# Mutating a minibinder against 5-formyltetrahydrofolate cyclo-ligase

The target is 5-formyltetrahydrofolate cyclo-ligase from Thermodesulfobacteriota.

Target sequence: MPKQRIRQSQLSVRGDLSPEKRALLSKRAQQRMTGQQFFADAQVVALYSPIRGEVDTSLLLSAAMVTGKRVVFPRVIANSGNGSQCMEFVEIEVEQGLQLGAFGVLEPQGTTVVGVAEIDLVVVPGVAFDRSGHRLGYGKGYYDRAMHVRSQGCVLAGLAYAFQVAQSLPSERHDLVLDWLITDRETLSFDGVVK

Starting binder sequence: STRREILLLIIYLAIRLYSMKDFQKDLEEEKEELQKELEETSDPAEKEFIREELEEVAYEQEEAKEERGKTQKQYKKEIFKFRYQ

Co-folded model of the target and the binder:
């Protein structure tokens, strides 16, 4: 099945979830992930910000902060000098406080870019996943490119609804391969096999 | 504890709003590329396929706008709680 048709089908199903069902499944998936040893062991955790009804990450954020982990979120930036876009990871520091702007907008202080090599766990979103560790994203390749320089000990864990799991996906040799996939229904391990 | 929890949610929502802005930019870029391809393509069947893709992007743009609006509303509500708790 072409990647584009898989994206369209999956985004339609995800768009049809009621807010109540989305919240329930998101809670289950996040609770399942917090119960994993790789989550307990990680000290620097990269979380994504959900868009278009992706599994929420707010419980993961809370669990990470309560246990003293460092949390980073991705930000898309333009590469200097060539106009392409890449992803950097920005650390969230709650203890430094937030300033209220003139219009009531909170602005974090002390924002720090964290190198990809320092991240212990990357929680990765996607449109579809399979049972071999492949992931289909939105087609921009941000995670695929950013994760090339990750440390050998960095765990890549997909977070998804169970309906996003297909038997197989088309894949290319440069696509990321996940170490884990966590859904509202199951935990899948892929043993970190290099592809 | 409660004040810290509200602050964490505010930070989370602010980060979501920035991510949604990036996604909306990606959709606008996709629209522009499809419009260019439509003007450069002469095959009527290929033109129709591109028009269908443009309709899908327009739908996604409207959904993203709505989602961001809802998130902005929640963000403002949590800021109000933080200020007047």
């Amino acid at each position: 099945m072409p990647k584009q048709r898989i994206r369209q089908s999956q985004l339609s199903v995800r768009g049809d979830l009621s807010p109540e069902k989305r919240a329930l499944l998101s809670k289950r998936a996040q609770q399942r992930m917090t119960g994993q040893q790789f989550f307990a062991d990680a000290q620097v955790v990269a979380l994504y910000s959900p868009i278009r009804g992706e599994v929420d990450t707010s419980l993961l954020l809370s669990a990470a902060m309560v246990t003293g982990k460092r949390v980073v979120f991705p930000r898309v930036i333009a590469n200097s000098g060539n106009g392409s876009q890449c992803m950097e990871f920005v650390e969230i520091e709650v203890e430094q406080g937030l300033q209220l702007g003139a219009f009531g907008v909170l602005e974090p202080q002390g924002t720090t870019v964290v190198g990809v090599a320092e991240i212990d766990l990357v929680v990765v979103p996607g449109v579809a996943f399979d049972r071999s560790g492949h992931r289909l994203g939105y087609g921009k390749g941000y995670y695929d490119r950013a994760m090339h320089v990750r440390s050998q000990g960095c765990v890549l864990a997909g977070l998804a609804y169970a309906f996003q799991v297909a038997q197989s996906l088309p894949s290319e040799r440069h696509d990321l391969v996940l170490d884990w996939l966590i859904t509202d229904r199951e935990t899948l391990s892929f043993d970190g096999v290099v592809k | 504890s409660t004040r810290r929890e509200i602050l964490l949610l505010i930070i989370y929502l602010a980060i979501r709003l920035y991510s949604m802005k990036d996604f909306q930019k990606d959709l606008e870029e996709e629209k522009e590329e499809l419009q260019k391809e439509l003007e450069e393509t002469s095959d009527p069947a290929e033109k129709e396929f591109i028009r269908e893709e443009l309709e899908e992007v327009a739908y996604e743009q409207e959904e993203a706008k709505e989602e961001r609006g809802k998130t902005q509303k929640q963000y403002k509500k949590e800021i109000f709680k933080f200020r007047y708790q």

All structures and binding effects described here are predicted by computation, and none has been measured.

## Y12L

Q: Tyr12, in the binder's first helix, lies against the target's Pro50 and Leu61 and hydrogen-bonds with Asp56, Thr57 and Ser58. Is predicted binding lower or higher after Y12L?

A: Lower, so the starting sequence remains the working design. Leucine touches the target's Ser49 and Ser58, with a backbone hydrogen bond to Ser49. That is probably a poor exchange for tyrosine's polar network and broad ring.

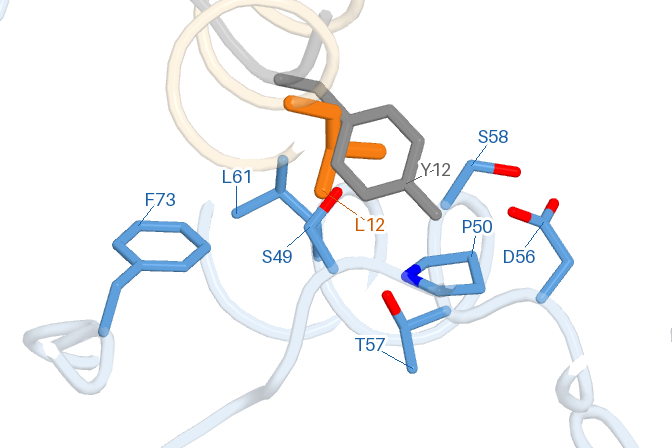
Y12L near the target's Asp56, Thr57 and Ser58, with the old side chain in gray, the new one in orange and target residues in blue. These views use one predicted model apiece and draw its polar contacts as dashes; only those that persist from model to model count as bonds in the text.

## L8M

Q: Leu8, also in the binder's first helix, rests against the target's Met65. How does the L8M variant stack up against the working design on predicted binding?

A: Behind it, and leucine stays. The variant cannot be placed reliably on the target, so its contacts offer no explanation.

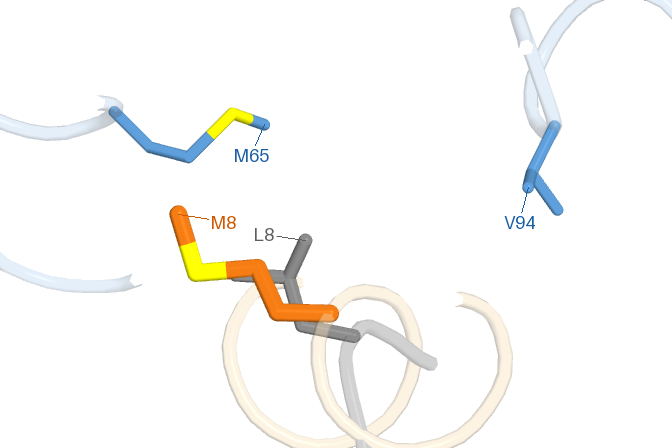
L8M beside the target's Met65 and Val94.

## R16I

Q: The binder's first-helix Arg16 touches the target's Pro50 and hydrogen-bonds to its backbone. Would R16I hurt how the binder sticks?

A: Yes, it is predicted to hurt, and it is dropped. Isoleucine still meets Pro50, but its side chain cannot donate a hydrogen bond, which likely explains the decline.

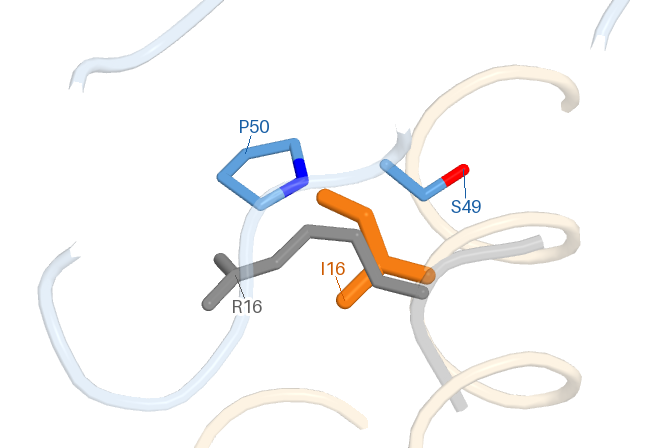
R16I beside the target's Ser49 and Pro50.

## D26S

Q: Farther along the binder's first helix, Asp26 contacts the target's Lys140 and hydrogen-bonds to Tyr142. How would you rate D26S?

A: Harmful, by prediction, so aspartate stays. Serine makes no lasting contact with the target, and the binder's Glu67 loses its contact with the target's Ile51. A shorter, uncharged side chain seems less suited to this spot beside a lysine.

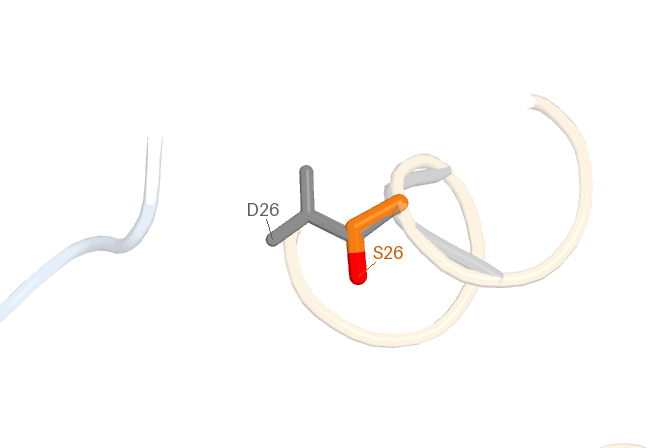
D26S with the old binder laid onto the new pose and no target residue close enough to be drawn.

## E56F

Q: Glu56, in the binder's second helix, only grazes the target's Gln8. Should you expect E56F to boost binding?

A: Yes, a large boost is predicted, and this variant becomes the working design. Phenylalanine settles against Gln8 and Leu11 on a target helix, plausibly covering nonpolar surface that glutamate leaves exposed. Elsewhere, the binder's Tyr12, Phe23 and Glu63 gain contacts with the target's Phe73, Tyr138 and Arg52, respectively.

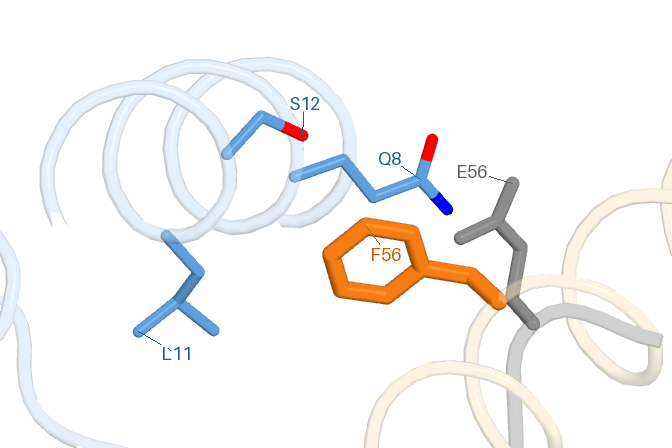
E56F beside the target's Gln8, Leu11 and Ser12.

## R16Y

Q: The binder's Arg16 still holds the backbone of the target's Pro50 through a hydrogen bond. Is predicted binding lower or higher after R16Y?

A: Much lower, so arginine stays. Tyrosine touches the target's Pro50 and Ile51 without forming that bond, and the binder's Tyr12 loses its bond to the target's Ser58 backbone. The bulky ring may disturb the neighboring network. A new hydrogen bond from the binder's Tyr18 to the target's Glu107 does not compensate.

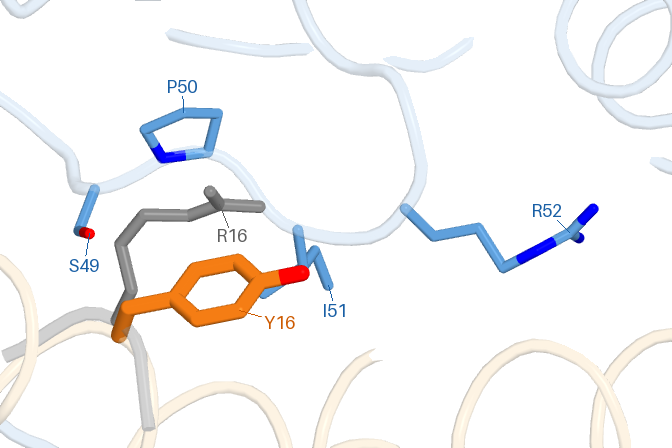
R16Y beside the target's Pro50, Ile51 and Arg52.

## F23L

Q: Phe23, in the binder's first helix, sits among the target's Ile51, Arg52 and Tyr138. How does F23L compare with the working design on modelled binding?

A: It falls far behind and is discarded. Leucine keeps Ile51 and Arg52 but misses Tyr138, while the binder's Tyr12, Arg16 and Glu63 also lose contacts. The larger, flat ring appears to bridge these target loops in a way leucine cannot.

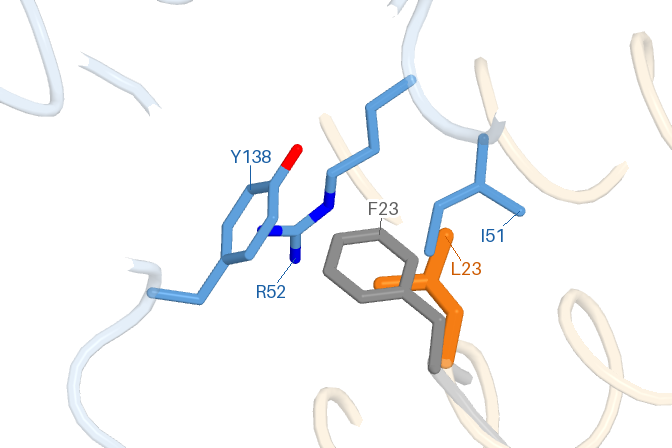
F23L among the target's Ile51, Arg52 and Tyr138.

## E63D

Q: The binder's second-helix Glu63 leans on the target's Arg52. Would E63D weaken the binder's hold?

A: Yes, weaker binding is predicted, and glutamate stays. Aspartate has the same charge but hardly reaches Arg52, suggesting that length matters. The binder's Ile15, Phe23 and Asp26 lose interactions too.

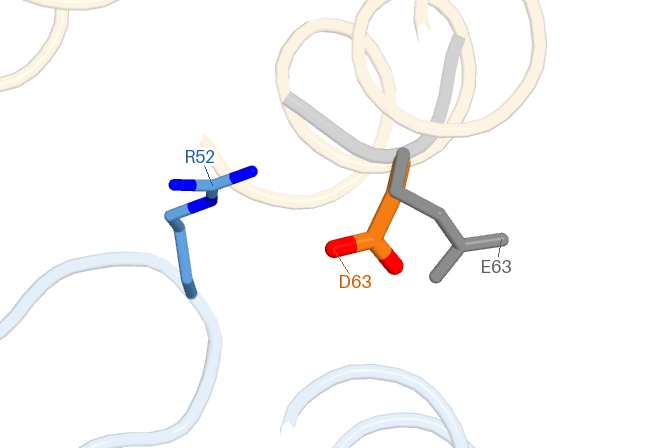
E63D beside the target's Arg52.

## I15L

Q: Ile15, in the binder's first helix, nestles against the target's Phe73 and Ile92. How would you rate I15L for binding?

A: Neutral, by prediction, so the working design keeps isoleucine. Leucine touches the same residues, although the binder's Tyr12 loses contact with the target's Phe73. This hydrophobic patch seems to accept either branching pattern.

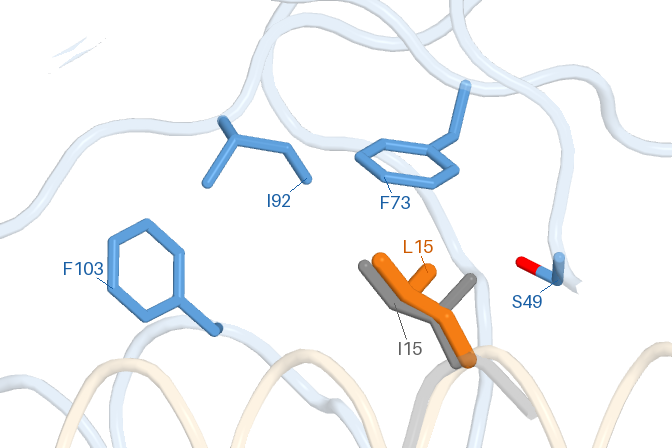
I15L near the target's Phe73, Ile92 and Phe103.

## D22K

Q: The binder's first-helix Asp22 just brushes the target's Val76. Should you expect D22K to improve binding?

A: Yes, an improvement is predicted, and D22K joins E56F in the working design. Lysine lies along Val76 and hydrogen-bonds to the target's Gln85 and Tyr142. Its long chain and terminal amine probably reach partners that aspartate cannot.

Other contacts shift too. The binder's Asp26 gives up its bond to the target's Tyr142, and the binder's Ile15 trades the target's Ile92 for Gln109.

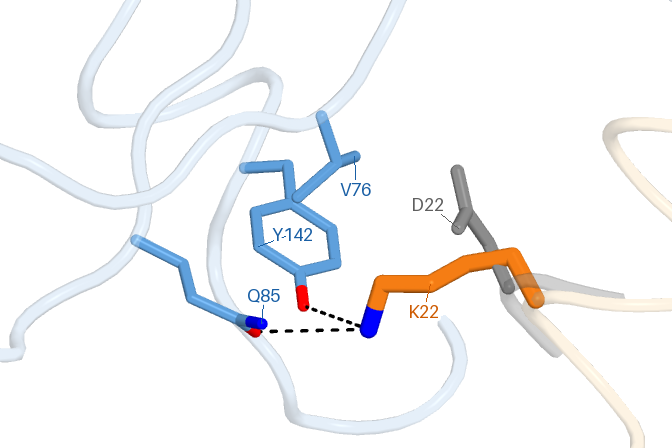
D22K beside the target's Val76, Gln85 and Tyr142.

## R16A

Q: In this working design, the binder's Arg16 keeps its contact and backbone hydrogen bond with the target's Pro50. Is computed binding lower or higher after R16A?

A: Much lower, and the mutation is dropped. Alanine only skims the target's Ser49, Pro50 and Ile51. Isoleucine, tyrosine and alanine differ widely in size, yet all lose the bond to Pro50, making that the likeliest shared cause.

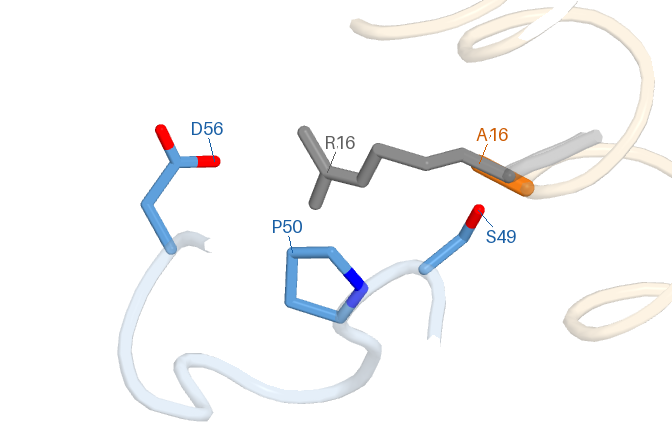
R16A near the target's Ser49, Pro50 and Asp56.

## F56H

Q: The binder's second-helix Phe56 covers the target's Gln8 and Leu11. Where does the F56H variant stand against the working design on predicted binding?

A: Far behind, so phenylalanine stays. Histidine retains Gln8 but loses Leu11, and the binder's Leu7, Ala14 and Ile15 also give up contacts. Both histidine and the original glutamate miss the target's Leu11, supporting the idea that this position benefits from a large nonpolar surface.

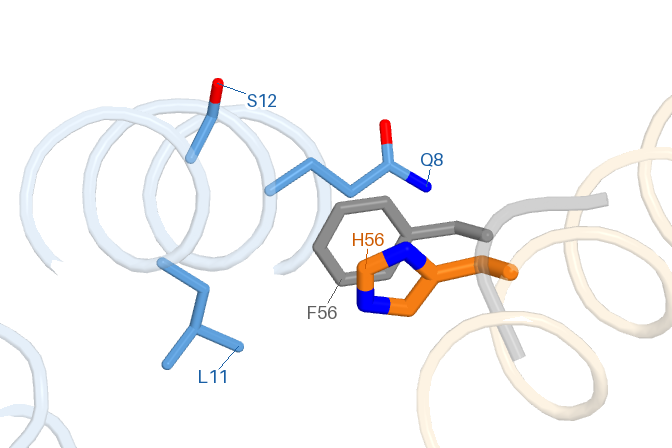
F56H beside the target's Gln8, Leu11 and Ser12.

## Y59T

Q: Tyr59, in the binder's second helix, makes only glancing contact with the target's Leu11, Ser12, Gly15 and Arg52. Would Y59T hurt binding?

A: Yes, it is predicted to hurt, and tyrosine stays. Threonine finds no consistent partner, and the binder's Leu8 and Tyr12 lose the target's Leu61 and Phe73, respectively. The large ring may help seat the binder despite its light touch.

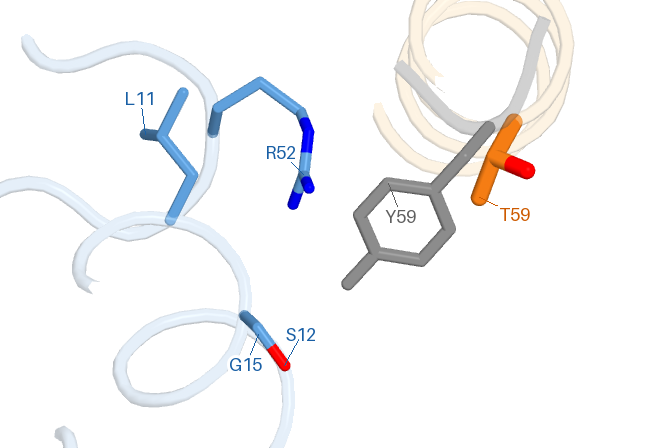
Y59T near the target's Leu11, Ser12, Gly15 and Arg52.

## E53D

Q: The binder's second-helix Glu53 touches the target's Gln4. How would you rate E53D?

A: Neutral in the prediction, so it is not carried forward. Aspartate forms a salt bridge with the target's Arg5 and a hydrogen bond to Gln8. Meanwhile, the binder's Glu63 loses its salt bridge with the target's Arg52, so gains and losses may cancel.

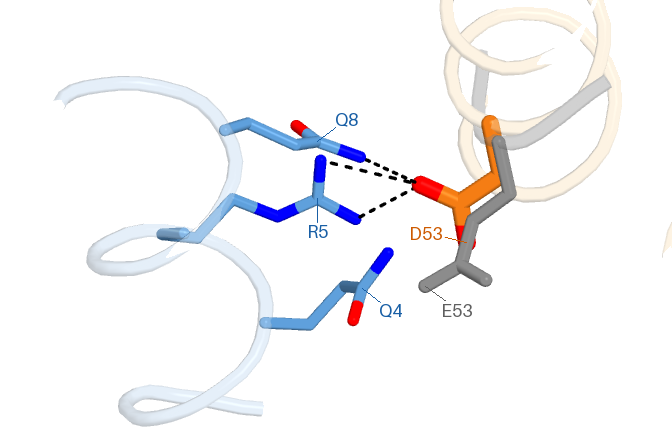
E53D beside the target's Gln4, Arg5 and Gln8.

## Y12F

Q: The binder's Tyr12 rests among the target's Pro50, Leu61 and Phe73 while hydrogen-bonding to Asp56, Thr57 and Ser58. Should you expect Y12F to boost binding?

A: No, expect a steep decline, and tyrosine stays. Phenylalanine keeps much of the packing and gains a backbone hydrogen bond to the target's Ser49, but the original hydrogen bonds vanish. Because the mutation removes only a hydroxyl, that group looks central to the interface, consistent with Y12L.

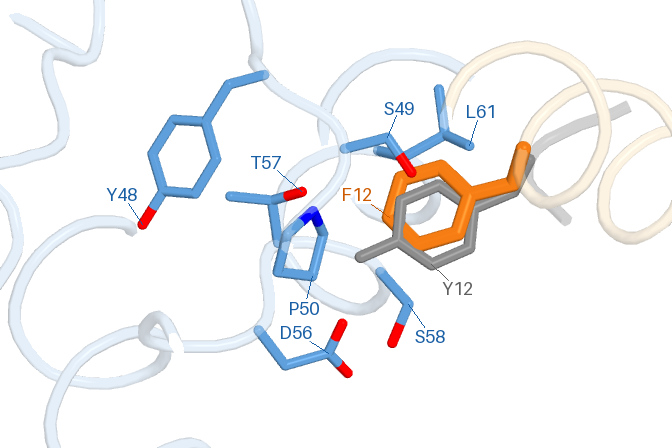
Y12F among the target's Ser49, Pro50, Asp56, Thr57, Ser58 and Leu61.

## L8I

Q: The binder's first-helix Leu8 now touches the target's Leu61 as well as Met65. Is predicted binding lower or higher after L8I?

A: Neither; it is essentially the same, and leucine stays. Isoleucine keeps those partners and adds the target's Val94, while the binder's Glu63 loses its salt bridge. Either branched side chain seems to fit this patch, whereas the more flexible methionine fares worse.

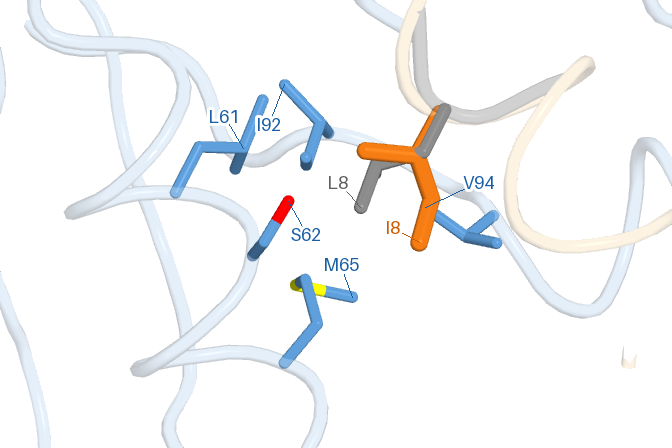
L8I near the target's Leu61, Met65 and Val94.

## The final design and what the target wants

The best design overall carries E56F and D22K. It is predicted to bind far better than the starting design, with a confidently modelled interface.

Final binder sequence: STRREILLLIIYLAIRLYSMKKFQKDLEEEKEELQKELEETSDPAEKEFIREELEFVAYEQEEAKEERGKTQKQYKKEIFKFRYQ

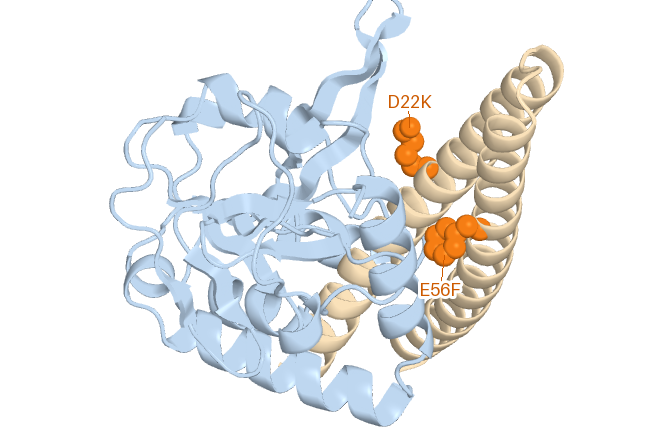
The whole final complex, with the target in pale blue, the binder in pale orange and the D22K and E56F side chains as orange spheres.

On the binder's first helix, the predictions favor precise hydrogen bonding. They call for Tyr12 at the target's Asp56, Thr57 and Ser58, arginine at binder position 16 for the target's Pro50 backbone, and lysine at binder position 22 for the target's Gln85 and Tyr142. The binder also does best with aromatic Phe23 and acidic Asp26, while positions 8 and 15 accept leucine or isoleucine.

On the binder's second helix, they favor a nonpolar ring at position 56 over the target's Leu11, tyrosine at position 59, and glutamate's reach from position 63 to the target's Arg52. Binder position 53 tolerates either acidic residue.

The predictions argue against removing the hydrogen-bonding groups at binder positions 12 and 16, shrinking the side chains at 23, 26, 59 or 63, and placing a polar residue at 56 or methionine at 8.